Side-chain choices for a nanobody against a phage-related protein

The site on this phage-related protein from Gammaproteobacteria posed a mixed chemical problem. Its largely helical surface set aromatic and aliphatic side chains among arginines, a lysine and acidic residues, so a binder had to cover nonpolar patches without burying charges that lacked partners. All structures and outcomes described here were computed, and none was tested by experiment.

Target sequence: MDGKPIKWRGSSYEDIKDDHIFTPRARRDAGFQLSQVQRGLDPEDWKPFDVVGAGTKEIRINHDDGWFRVMYVAKFPEAVYVLHCFKKKTATTSKRDKEITAARYKAVIEERSKK

Starting nanobody: EVQLVESGGGLVQAGGSLRLFCAASGFAVSEDPMAWLRQAPGKRREWVALISFSGYTYYAKSVKDRFTISRDNAKNTVSLQMNSLKPEDTAIYFCAKLEYDVVGPKESWGQGTQVTVSS

Structure prediction before any mutation:
Amino acid sequence: MDGKPIKWRGSSYEDIKDDHIFTPRARRDAGFQLSQVQRGLDPEDWKPFDVVGAGTKEIRINHDDGWFRVMYVAKFPEAVYVLHCFKKKTATTSKRDKEITAARYKAVIEERSKK
Amino acid sequence: EVQLVESGGGLVQAGGSLRLFCAASGFAVSEDPMAWLRQAPGKRREWVALISFSGYTYYAKSVKDRFTISRDNAKNTVSLQMNSLKPEDTAIYFCAKLEYDVVGPKESWGQGTQVTVSS
């Protein structure tokens, strides 16, 4: 079953593939959750995160060895845009991770407006 | 080596029930999403039911409320309870292990078990 393609922004693909950031199990879980999003479904555990851009959602992957997050926006018809993939160091999302996500969201909006 | 062996198929009258089993070896059934797919003669293979690692279950519209996927970690099996069977449920049923990666899933599945529903 195929869904919308994923467009990985900035270093998000490299980050999710980096074993220093995502454990192999967290990466496989994220892959499953993203496949649900590609089919137009919500992840099993997510929160809205509109502060970094309208329609942004946070996939929440909580394992014994860490809390992992995938920021994405799926409201656009052409693709699911993955904006940022990171491991949380605290209970709240860091200012840096919010800024990275917001900058990449803005870049998506700018690229889409040039068409 | 990952192996999946389906069993429990057979001939059943419409309205009847069957329970399919999938014996897994080479991995724990709790570590990846597991699914049942089916293929009727002359048709493409279609997904039927899925159970995620966290235990959420998902069903194709055609089987929702009639079929139930479940997992038995102690026996390392996945099962599919099929109730209220219809002739259109006739197919070869496959158990699948879904190894997700951010590039897309790799599927491992067995040889299948035939289910035939007579009218």

Numbering runs sequentially along each chain rather than by an antibody scheme. Each step was made on the best design so far and compared with it.

The first step, L50F+Y56F+Y58I, was predicted to impair binding. In the binder's CDR2 loop, Leu50 and Tyr58 had rested on target Phe32, both tyrosines had lain against target Glu44, and Tyr58 had hydrogen-bonded to that glutamate. The variant could not be placed reliably, so crowding by Phe50 and loss of the Tyr58 bond remained only possible causes.

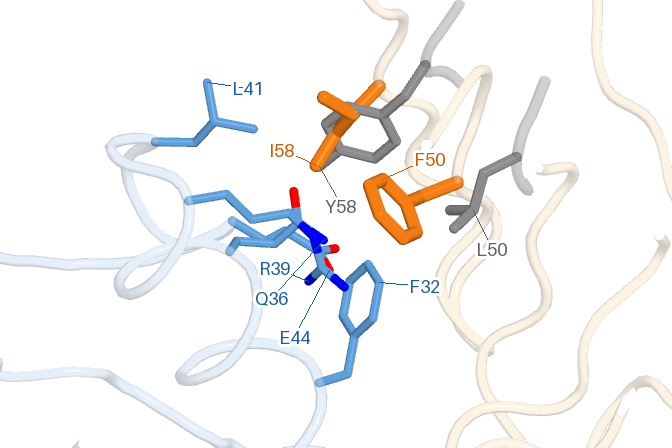
Y58I and L50F near target Phe32 and Glu44, with old side chains in gray, new ones in orange and target residues in blue. The close-ups each come from a single predicted structure, whose polar contacts are dashed; the text goes by what most predictions agree on, which may be fewer bonds.

F53I left the binder's modelled hold about as it was. Binder Phe53 had leaned on target Arg25 and Asp29, whereas the smaller isoleucine found no lasting partner. New contacts elsewhere may have compensated: binder Tyr58 reached target Gln36 and Leu41, and binder Val102 reached target Arg27. The starting design stayed in place.

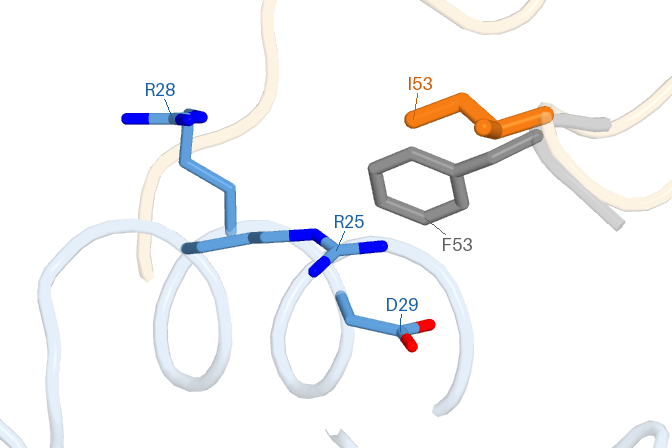
F53I beside target Arg25, Arg28 and Asp29.

The E31D+F53I+Y56H variant showed improved predicted binding and became the best design so far. In the binder's CDR1, Glu31 had only grazed target Arg25 and Arg28, while the shorter Asp31 formed a salt bridge with Arg25. Binder Ile53 touched target Asp29 but no longer Arg25, and binder His56 lay against target Glu44 as the tyrosine had. The new charge pair was a plausible contributor, although this step did not isolate it.

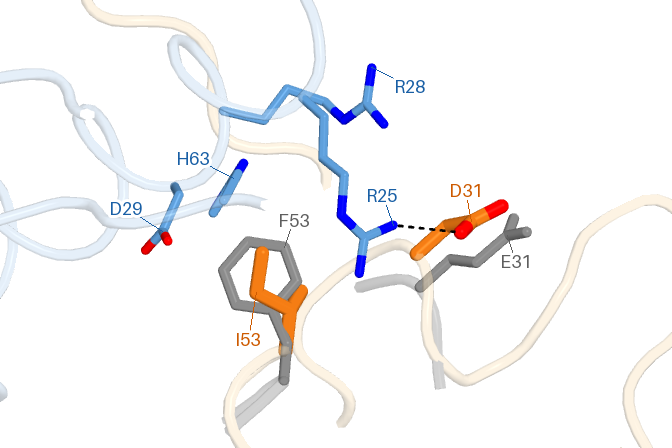
F53I and E31D with target Arg25, Arg28, Asp29 and His63.

D101Y was expected to impair binding severely and was not kept. Asp101, in the binder's CDR3, had formed a salt bridge with target Lys17, and the tyrosine made no consistent contact. Binder Asp32 and Ile53 gained packing against target Arg28, but this apparently did little to replace the lost charge pairing.

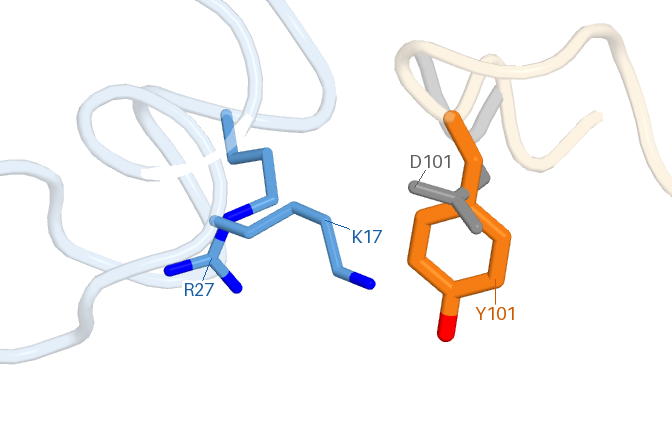
D101Y near target Lys17 and Arg27.

D32L+Y58A+Y100D left the computed hold far looser and was set aside. Binder Asp32 had paired with target Arg28, binder Tyr58 had engaged target Phe32 and Glu44, and binder Tyr100 had covered target Gly31, Phe32 and Ser35. The mutations removed a paired charge and much aromatic surface together. No dependable bound structure emerged, and the loss could not be divided among them.

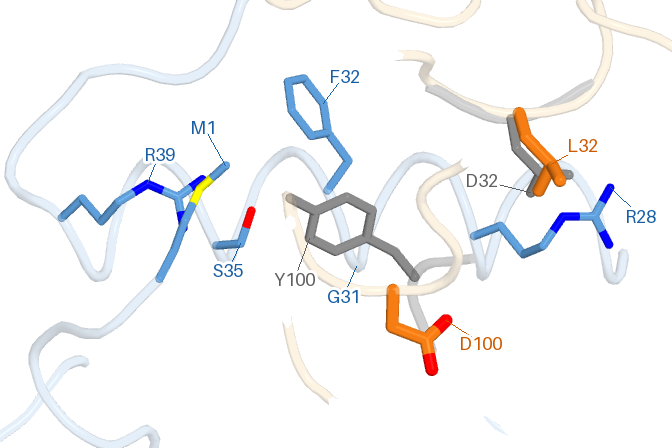
Y100D and D32L, with the variant laid onto the earlier design's pose, near target Arg28, Gly31, Phe32 and Ser35.

The P33V variant showed greatly improved binding in the model and was carried forward. Proline and valine at this CDR1 position both sat against target Phe32, and binder Ile53 now also met target Arg28. Those contacts hardly explained so large a gain. The branched valine may have fitted the aromatic ring better, or removing proline's backbone constraint may have let the loop settle.

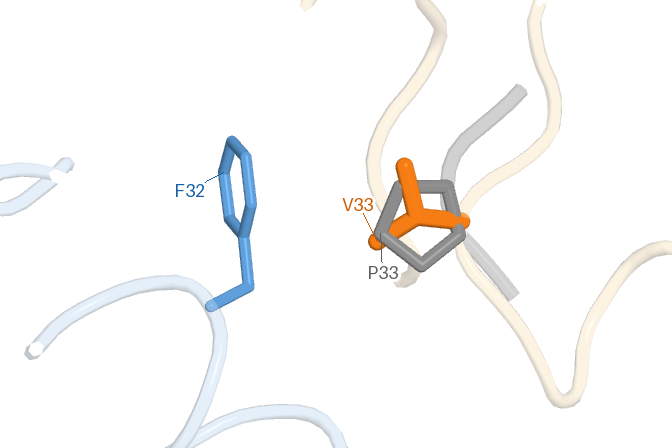
P33V beside target Phe32.

P105V probably improved binding, according to the prediction, and it too was kept. Pro105 in the binder's CDR3 had only brushed target Met1, and the valine had no stable contact with the target. However, binder Val103 regained a contact with target Tyr13 that had been present at the start, suggesting an indirect effect through loop shape.

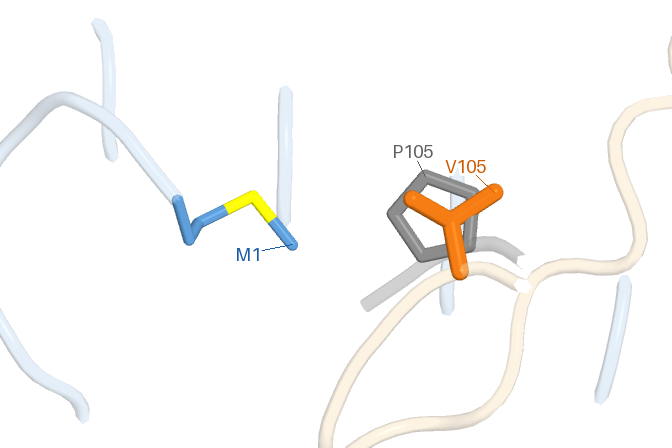
P105V with target Met1.

S52W made the predicted hold much looser and was dropped. Binder Ser52 had fitted against target Phe32 while hydrogen-bonding to target Glu44. The model gave no trustworthy placement for the variant, but a bulky indole seemed unlikely to fit the serine's space or reproduce its hydroxyl's bond.

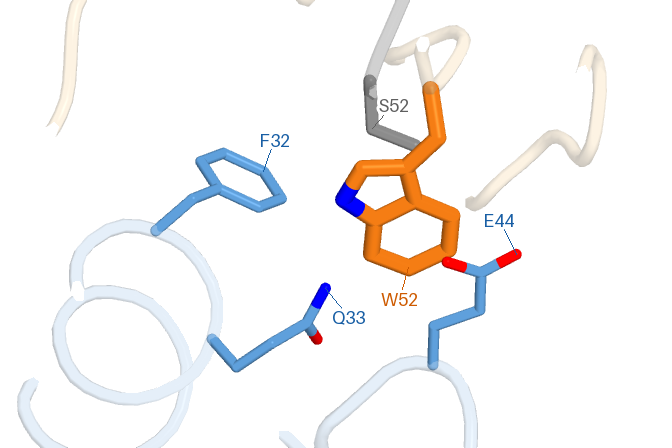
S52W near target Phe32, Gln33 and Glu44.

The Y58W variant showed reduced computed binding, so the tyrosine stayed. Binder Tyr58 had pressed against target Phe32 and Glu44 and hydrogen-bonded to the latter. Tryptophan merely skimmed those residues and target Gln36. Aromatic character alone appeared insufficient here without the phenol's shape and hydroxyl.

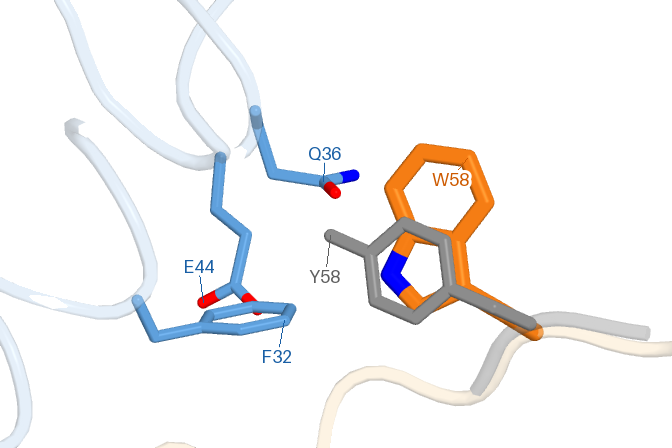
Y58W with target Phe32, Gln36 and Glu44.

V103T was predicted to make little difference to binding, and valine was retained. Both side chains at this CDR3 position rested on target Tyr13. Threonine has nearly the shape of valine, with a hydroxyl replacing a methyl, and the contact seemed to tolerate that added polarity.

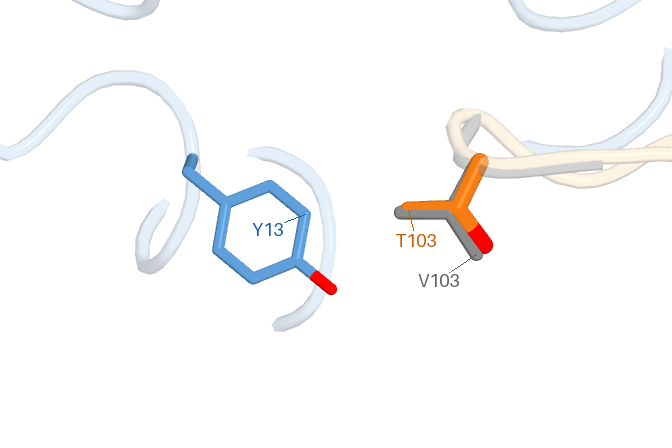
V103T beside target Tyr13.

V102D loosened the modelled hold and was not adopted. Binder Val102 had nestled among target Trp8, Tyr13 and Ile16. Aspartate still touched both aromatics and hydrogen-bonded to Tyr13, but it exchanged Ile16 for target Lys17, and binder Asp101 lost its salt bridge to that lysine. A charge in this nonpolar patch probably carried a desolvation cost and may have disturbed the neighbouring ion pair.

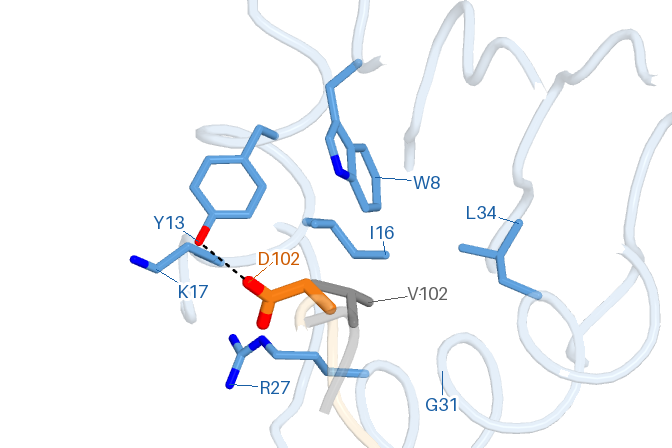
V102D among target Trp8, Tyr13, Ile16 and Lys17.

The Y100L variant showed weaker predicted binding and was set aside. Binder Tyr100 had stretched across Gly31, Phe32 and Ser35 on a target helix, while leucine reached only Phe32. Glycine leaves a helix surface open, and a flat ring presumably covered that surface better than a shorter, branched chain.

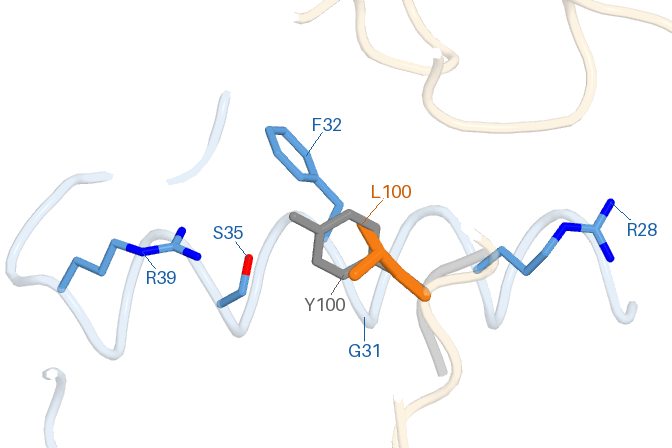
Y100L near target Gly31, Phe32 and Ser35.

S52M+D101N+V102I was computed to impair binding greatly and was not kept. It removed the binder's Ser52 hydroxyl that had bonded to target Glu44, neutralised the partner of target Lys17, and enlarged the side chain facing target Trp8, Tyr13 and Ile16. The bound arrangement was too uncertain to interpret. Earlier single mutations cast suspicion on binder positions 52 and 101, but the effect of Ile102 alone remained unknown.

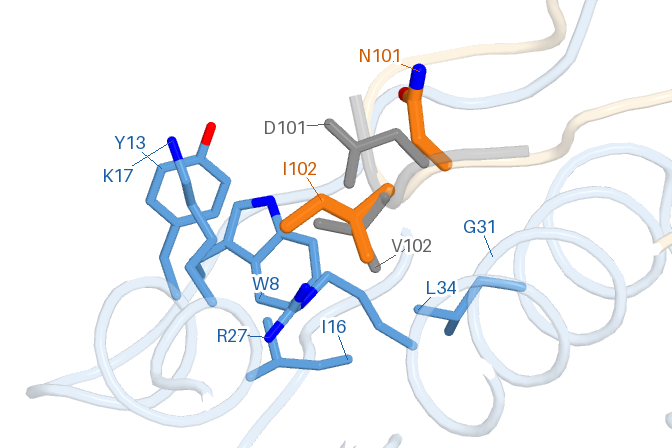
V102I and D101N with target Trp8, Tyr13, Ile16 and Lys17.

H56R left the expected hold essentially as it was, and histidine stayed. Arginine at this CDR2 position lay against target Glu44 just as histidine had. It formed no salt bridge despite its positive charge, perhaps because binder Ser52, Ser54 and Tyr58 already supplied the glutamate with hydrogen bonds.

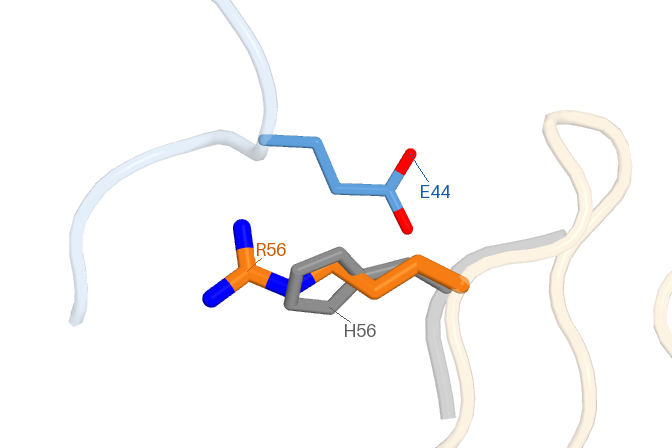
H56R beside target Glu44.

The D31N variant showed roughly unchanged binding in the prediction, so aspartate was retained. The salt bridge from binder Asp31 to target Arg25 became a hydrogen bond from Asn31, and a backbone hydrogen bond to target Arg28 persisted. A polar group of this length seemed sufficient, which argued against crediting the earlier gain from E31D+F53I+Y56H to charge pairing alone.

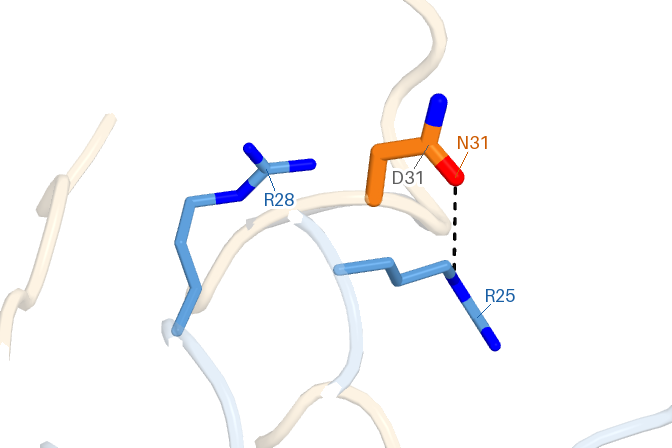
D31N near target Arg25 and Arg28.

Y100W was predicted to impair binding and was not carried forward. Like binder Tyr100, the tryptophan covered target Gly31, Phe32 and Ser35, so the contacts did not explain the loss. Taken with Y100L, the result suggested a preference for tyrosine's particular size and shape.

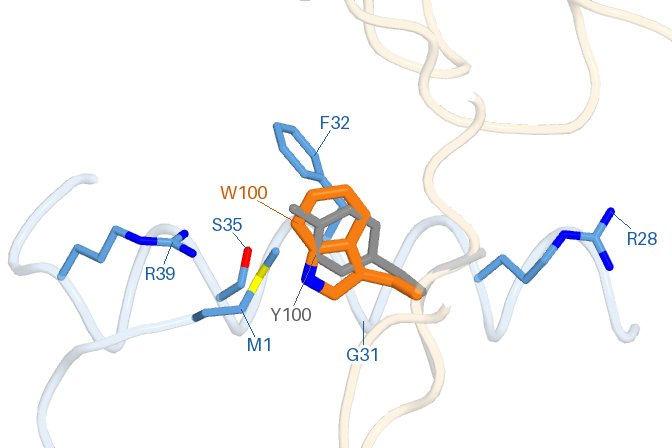
Y100W with target Gly31, Phe32 and Ser35.

The best design overall carried E31D+P33V+F53I+Y56H+P105V. It was predicted to bind far better than the starting nanobody, and its interface was modelled with confidence.

Final sequence: EVQLVESGGGLVQAGGSLRLFCAASGFAVSDDVMAWLRQAPGKRREWVALISISGHTYYAKSVKDRFTISRDNAKNTVSLQMNSLKPEDTAIYFCAKLEYDVVGVKESWGQGTQVTVSS

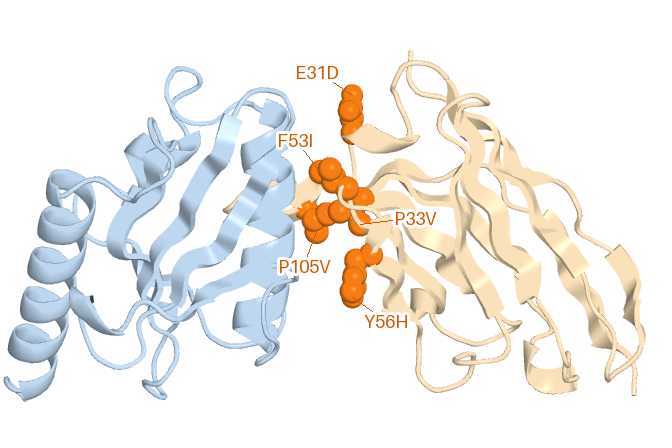
The whole final complex, with the target in pale blue, the binder in pale orange and side chains that differ from the start as orange spheres.

The predictions favored a binder that surrounded target Phe32, here with Val33, Leu50, Ser52, Tyr58 and Tyr100, and offered target Glu44 hydrogen bonds from binder Ser52, Ser54 and Tyr58. Within that group, position 52 did best as a small serine, and positions 58 and 100 as tyrosines. The binder's CDR3 was best served by an acid at 101 for target Lys17 and a nonpolar valine at 102 for target Trp8, Tyr13 and Ile16. In its CDR1, Asp32 paired with target Arg28, although neither Asp32 nor binder Leu50 was varied alone.

Valine was favored over proline at binder position 105 and especially at 33. The binder had latitude for aspartate or asparagine at 31, phenylalanine or isoleucine at 53, histidine or arginine at 56, and valine or threonine at 103. The predictions argued against adding bulk at 52, replacing the tyrosine at 58 or 100 even with tryptophan, giving up the acid at 101, or introducing one at 102.